# A nanobody against a RelE/ParE family toxin

The target is a bacterial type II toxin-antitoxin system RelE/ParE family toxin.

Target sequence: MIKSFRDQETQKVFSRQRSRKLPPDIQQVAYRKLRMLSNAQTLADLRIPPANRLEKLAGDRAGQYSIRINDQWRICFEWHDGGAYKVEIVDYH

Starting nanobody, numbered sequentially along the chain: QVQLVESGGALVQPGGSLRLSCAASGFTDDDLILRWYRQAPGKEREWVAGMLLRTGETSYEDSVKGRFTISRDDARNTVYLQMNSLKPEDTAVYYCNVRDGDDYWGQGTQVTVSS

This is the structural model for those sequences.
Amino acid sequence: MIKSFRDQETQKVFSRQRSRKLPPDIQQVAYRKLRMLSNAQTLADLRIPPANRLEKLAGDRAGQYSIRINDQWRICFEWHDGGAYKVEIVDYH
Amino acid sequence: QVQLVESGGALVQPGGSLRLSCAASGFTDDDLILRWYRQAPGKEREWVAGMLLRTGETSYEDSVKGRFTISRDDARNTVYLQMNSLKPEDTAVYYCNVRDGDDYWGQGTQVTVSS
């Protein structure tokens, strides 16, 4: 379950509203990934599909995880208490 | 409404094989993960494997990789767990689960691996 979002644009995409600030070509896939995140019970769920490339982040994002939207864009989040917190669509360029 | 019913649990010898079934219906769509969990006596329920229903893509807990395989018969709305090379530590009640907003669980099926 998604418990909180870090920004309004990510919340819009999850609410099936178009974001003017995010590329239009990633928003459909981002929505599907956010729905998978919302329906996840454990981090193990997020290894499906393998293209999610679930990763524990380091450095400035220590304590977060990411799943990929594509080669450039990711969804970053904190995971605790069976839920995702501070969920954010991030440009990893 | 989502309904899940497990079957196929049995007593088997170490090294044996068993196929579990999860009859699953009532999904709002197929962007859902069907999961197998197991719970051994005195232990917490643990994730075993999952399948994305839309694509058939799967993932497995490390201790079962290469021994367990999820498959699906879309025409019959059944997901299977093929369990090979069974070990005594695989003894547990096996559950299938789907979250579609709410969590849905089957009743469980007992697998016992013993000489």

Every structure and binding outcome here is a computational prediction, and none comes from an assay.

## CDR1 and CDR2 near the target's Arg32

Step 1. Is the D31E variant affinity-enhancing, affinity-reducing or neutral?

Prediction: Strongly affinity-enhancing, so it becomes the running best. In CDR1, Asp31 only grazes the target's Arg32. Glu31, one carbon longer, packs against the target's Arg32, Arg35 and Met36, and its backbone hydrogen-bonds to Asn39. The extra reach probably seats the acidic loop against this basic helix, where the binder's Asp30 now forms a salt bridge with Arg35.

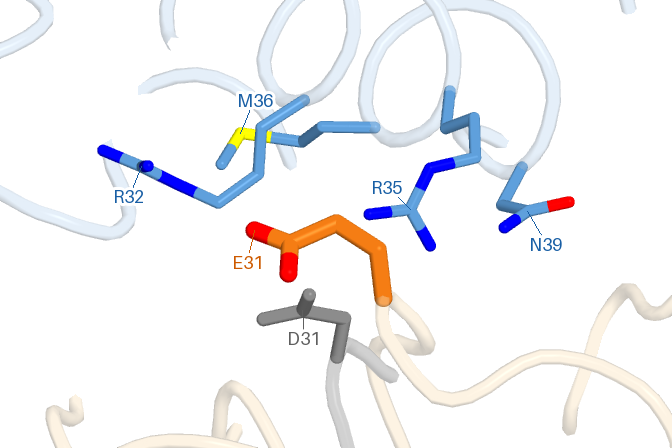
D31E beside target Arg32, Arg35, Met36 and Asn39, with the old side chain gray, the new one orange and target residues blue. Dashes in these pictures mark polar contacts in a single prediction; the text goes by what most predictions agree on, which may be fewer bonds.

Step 2. R54I: keep or toss, binding-wise?

Prediction: Toss; binding worsens greatly. Arg54 in CDR2 packs against the target's Arg32 despite their like charges, whereas Ile54 makes no lasting contact. The packing may be worth more than the repulsion costs.

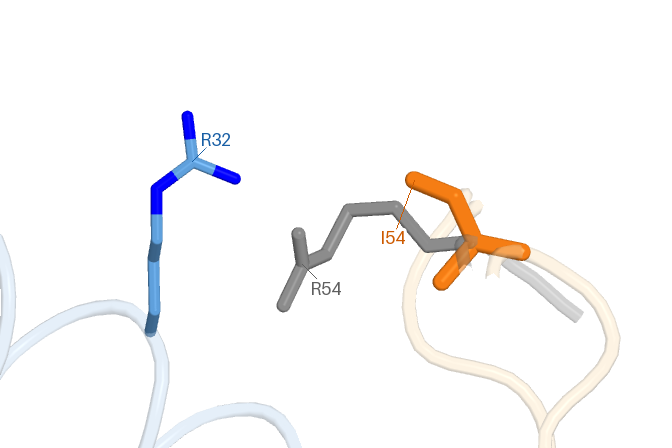
R54I beside target Arg32.

Step 3. Does R54Y bind more tightly or more loosely than the running best?

Prediction: Much more loosely. With an aromatic ring replacing the arginine that lies against the target's Arg32, the binder has no reliable modelled placement. Neither uncharged replacement helps, suggesting that a long, flexible side chain suits this spot.

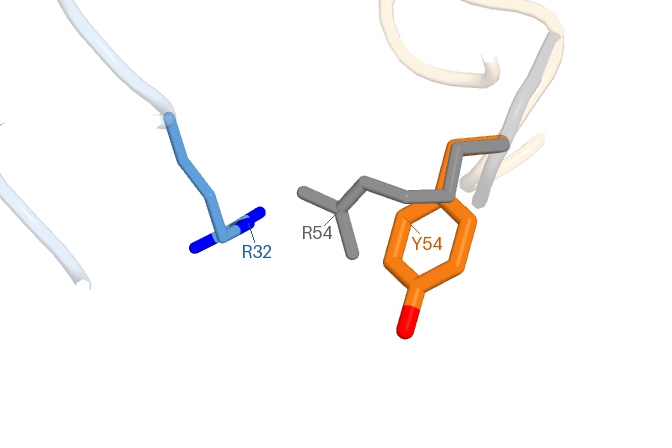
R54Y beside target Arg32.

## Around the target's Asp45, Ile48 and Pro49

Step 4. Does R35K improve binding, or is it a liability?

Prediction: It improves binding and joins the running best. The binder's Arg35, in CDR1, forms a salt bridge with the target's Asp45, packs against Gln41 and hydrogen-bonds to the Asn39 backbone. Lys35 keeps only the Asp45 contacts, while the binder's Trp47 gains packing on the target's Ile48. A slimmer cation may let the surfaces settle together better.

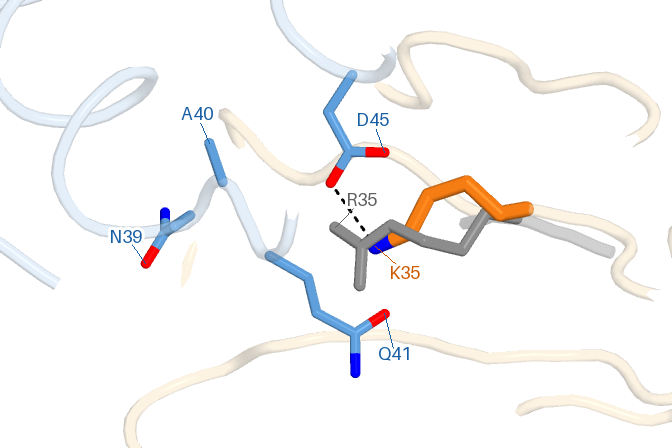
R35K among target Asn39, Ala40, Gln41 and Asp45.

Step 5. Would I33P/D100H strengthen the binder's grip?

Prediction: No, it weakens the grip. In CDR1, Ile33 rests on the target's Asp45, whereas Pro33 rests on Ile48. Position 100 in CDR3 only brushes the target's Asn39 with either residue. The binder gains contacts around Asp45 to Pro49, but its Asp29, Asp30 and Glu31 each lose one with the target's Arg35 or Asn39.

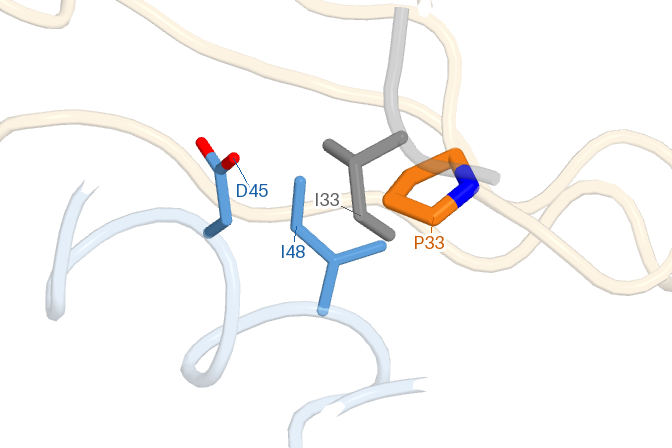
I33P beside target Asp45 and Ile48.

Step 6. Is I33P alone affinity-enhancing, affinity-reducing or neutral?

Prediction: Affinity-reducing. The contact again moves from the target's Asp45 to Ile48, and the binder's Asp29, Asp30 and Glu31 again lose contacts. Proline is thus enough to cause a setback here, perhaps because its rigid ring repositions CDR1.

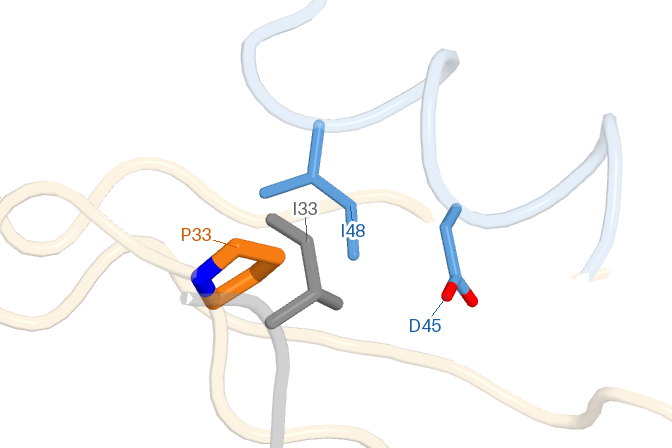
I33P beside target Asp45 and Ile48.

Step 7. E57L: keep or toss?

Prediction: Toss; binding worsens greatly. Both Glu57 and Leu57 in CDR2 pack against the target's Pro49, so the contacts do not explain the drop.

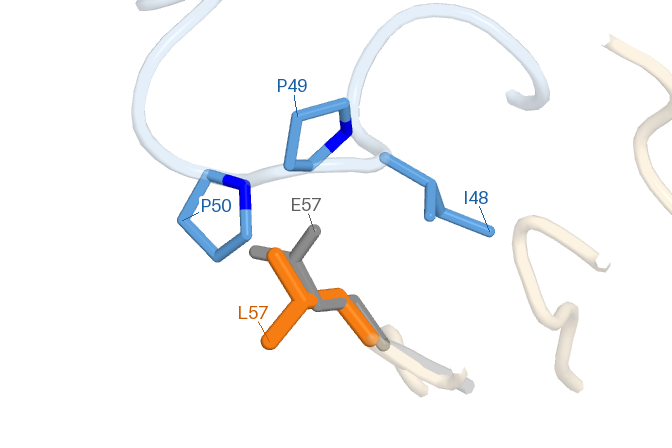
E57L near target Ile48, Pro49 and Pro50.

## CDR1 and CDR3 along the target's Arg35 to Gln41

Step 8. Does D100H/D103S bind more tightly or more loosely than the running best?

Prediction: Neither; it binds about as well, and the running best stands. His100, like Asp100, hardly reaches the target's Asn39. Ser103 in CDR3 hydrogen-bonds to the target's Gln41, where Asp103 only packs, but the pair brings no net gain.

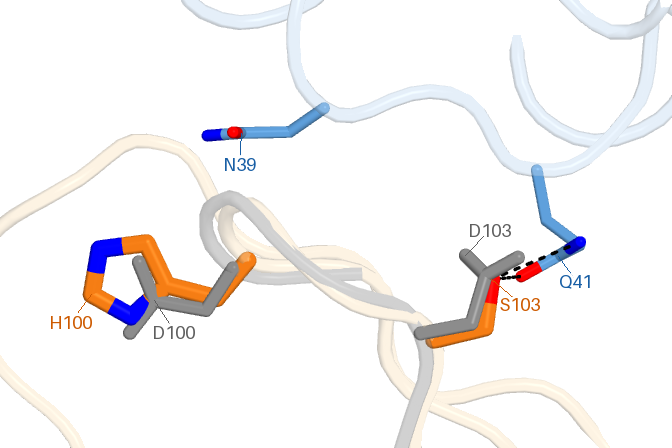
D100H/D103S beside target Asn39 and Gln41.

Step 9. Does E31D/I33N improve binding, or is it a liability?

Prediction: It's a liability. Asn33 trades isoleucine's packing on the target's Asp45 for hydrogen bonds to the Asp45 and Ile48 backbones and packing on Ile48. The shorter Asp31, however, only skims the target's Arg32, Arg35 and Met36 and loses the bond to Asn39. That agrees with step 1, though the two effects cannot be separated.

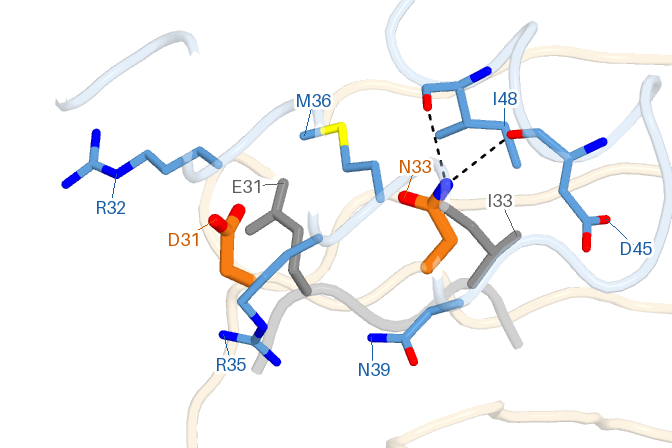
E31D/I33N near target Arg32, Arg35, Met36, Asn39, Asp45 and Ile48.

Step 10. Would D30Y strengthen the binder's grip?

Prediction: No, it weakens the grip sharply. Asp30 in CDR1 forms a salt bridge with the target's Arg35, while Tyr30 finds no stable partner. A small acid probably suits this basic patch better than a bulky, neutral ring.

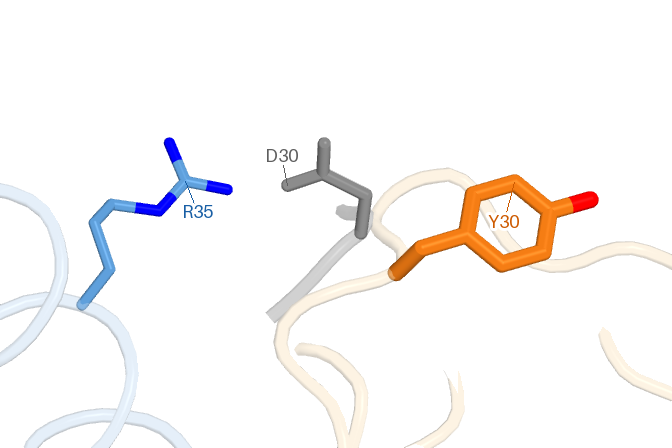
D30Y beside target Arg35.

Step 11. Is I33P/D103S affinity-enhancing, affinity-reducing or neutral?

Prediction: Affinity-enhancing, and both changes enter the running best. Position 33 again shifts from the target's Asp45 to Ile48, and position 103 goes from packing on Gln41 to hydrogen-bonding with it. The binder's Asp30 loses its salt bridge, but Glu31 gains one with the target's Arg32, and Leu32 packs against the target's Arg35. Since proline alone is predicted to hurt, the changes may depend on each other, although D103S is never tried singly.

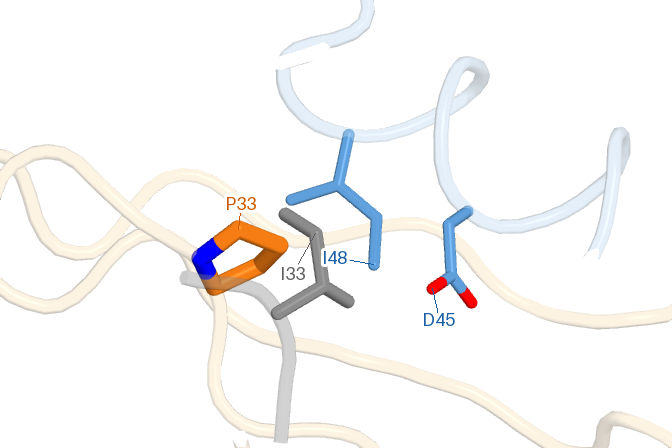
I33P beside target Asp45 and Ile48.

## CDR3 and CDR2 near the target's Gln41 and Arg47

Step 12. N97Y: keep or toss, binding-wise?

Prediction: Toss; binding worsens greatly. Asn97, at the base of CDR3, makes only glancing contact with the target's Gln41. Tyr97 leaves the modelled complex uncertain, possibly because there is no room for a ring.

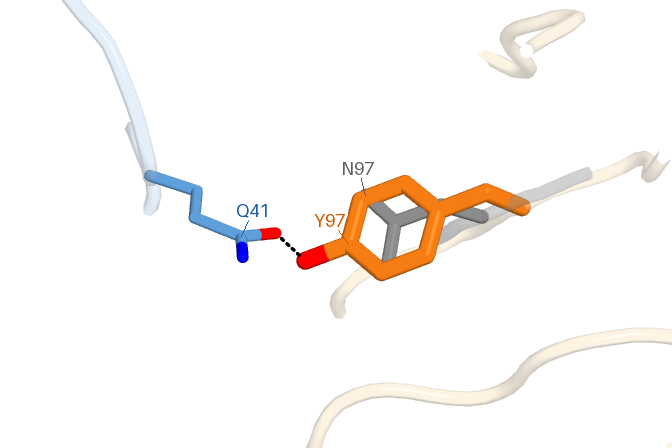
N97Y beside target Gln41.

Step 13. Does S59I/G101S bind more tightly or more loosely than the running best?

Prediction: Far more loosely. Ser59 in CDR2 hydrogen-bonds to the target's Arg47 backbone and packs against Arg47 and Ile48, while the backbone of Gly101 in CDR3 bonds to the target's Asn39. The variant has no dependable placement. Isoleucine removes a hydroxyl and serine restricts a flexible backbone, so either could be responsible.

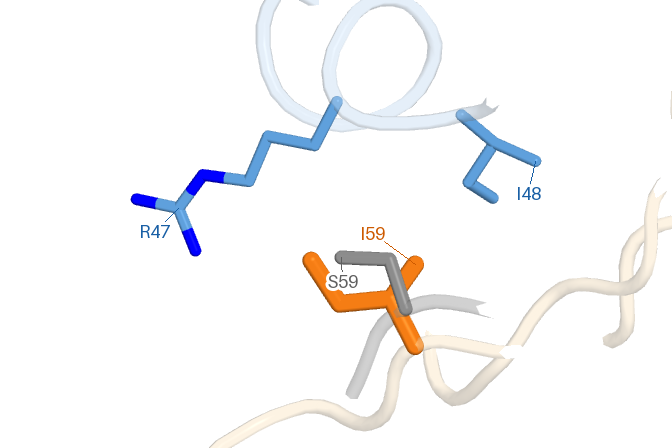
S59I beside target Arg47 and Ile48.

Step 14. Does S103Q improve binding, or is it a liability?

Prediction: It's a serious liability. Gln103 keeps serine's hydrogen bond to the target's Gln41 and adds packing, while the binder's Leu32 loses contact with the target's Arg35. The longer side chain may nudge the binder out of position, but these contacts hardly account for so large a drop.

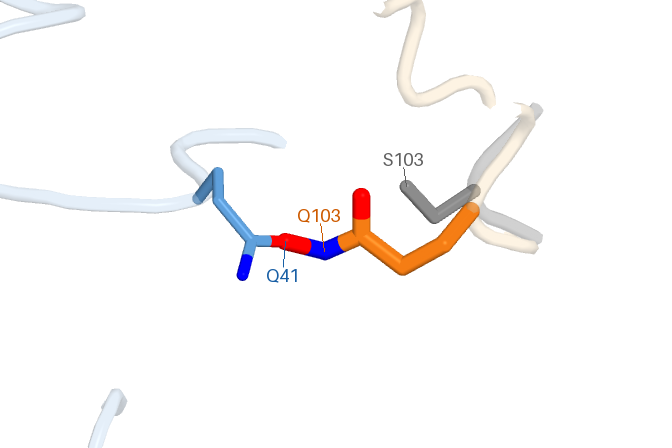
S103Q beside target Gln41.

Step 15. Would R99L/S103G strengthen the binder's grip?

Prediction: No, it weakens the grip severely. Arg99 in CDR3 packs against the target's Asn39 and Gln41 and hydrogen-bonds to the Ala40 backbone, while Ser103 bonds to Gln41. Leucine and glycine lack side chains that can make those bonds, and no convincing arrangement emerges. Each change's share is unknown.

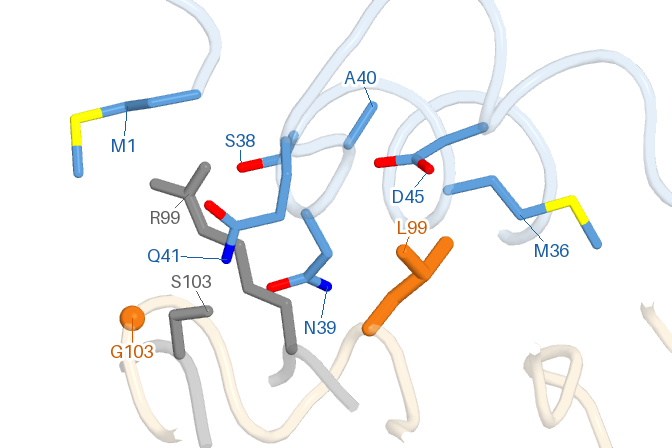
R99L/S103G near target Met1, Met36, Ser38, Asn39, Ala40, Gln41 and Asp45.

## The binder's position 35 and the target's Asp45

Step 16. Is K35R affinity-enhancing, affinity-reducing or neutral?

Prediction: Strongly affinity-reducing. Arginine keeps lysine's salt bridge to the target's Asp45 and regains the bond to the Asn39 backbone. However, the binder's Glu31 loses its salt bridge to the target's Arg32, and its Arg99 no longer packs on Gln41. As step 4 suggests, the bulkier group may disturb the surrounding fit.

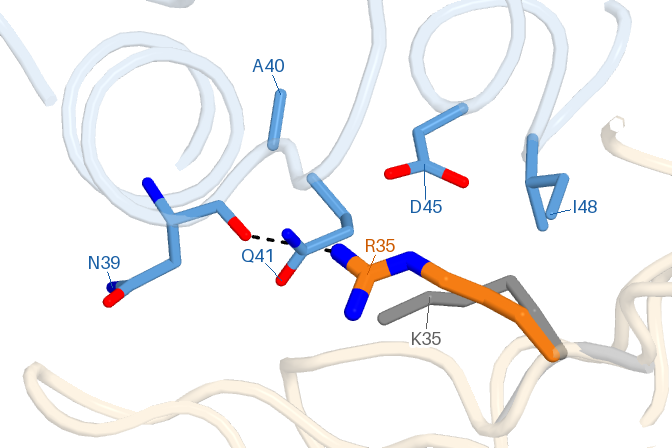
K35R among target Asn39, Ala40, Gln41, Asp45 and Ile48.

Step 17. K35N: keep or toss?

Prediction: Toss; binding worsens greatly. Asparagine is shorter and uncharged, so it cannot replace lysine's salt bridge to the target's Asp45, and the binder's placement becomes uncertain. This position appears to need both reach and positive charge.

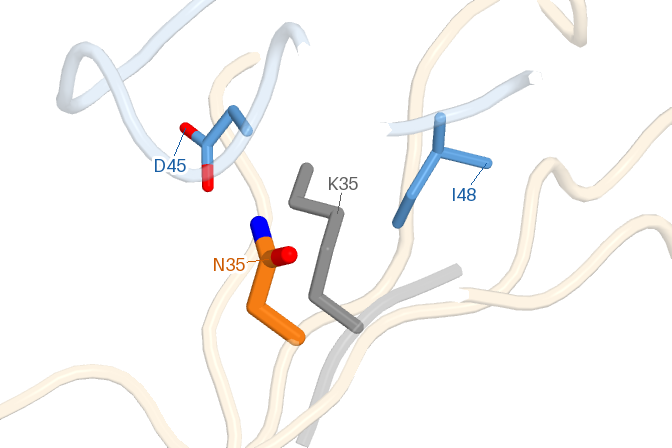
K35N near target Asp45 and Ile48.

## The interface as a whole

The best design is that of step 11, carrying D31E/I33P/R35K/D103S. It is predicted to bind far better than the starting nanobody, with a confidently modelled interface.

Final sequence: QVQLVESGGALVQPGGSLRLSCAASGFTDDELPLKWYRQAPGKEREWVAGMLLRTGETSYEDSVKGRFTISRDDARNTVYLQMNSLKPEDTAVYYCNVRDGDSYWGQGTQVTVSS

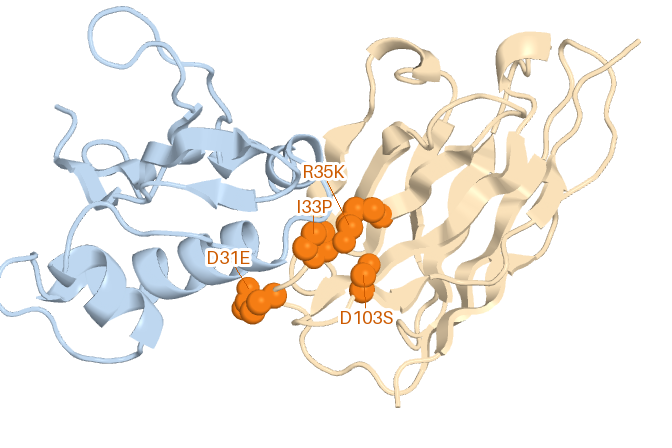
The final complex, with the target pale blue, the binder pale orange and side chains that differ from the start as orange spheres.

The predictions favor acidic residues facing the target's basic helix: the binder's Glu31 reaches Arg32, and its Asp29 and Asp100 pair with Arg35. Opposite the target's Asp45, they favor lysine at position 35 over arginine or asparagine, with the framework's Tyr37 and Trp47 adding hydrogen bonds.

Along the target's Asn39 to Gln41, the favored design uses a long hydrogen-bond donor at 99, glycine at 101 and a small polar serine at 103. Against the target's Arg47 to Pro49, it uses Ser59, Glu57 and Pro33, with proline favored only alongside Ser103.

The predictions argue against tyrosine at binder positions 30, 54 and 97, aliphatic replacements at 54 and 57, and glutamine at 103. They also warn against judging a side chain by its own contacts alone, since an added bond can come with a poorer fit elsewhere.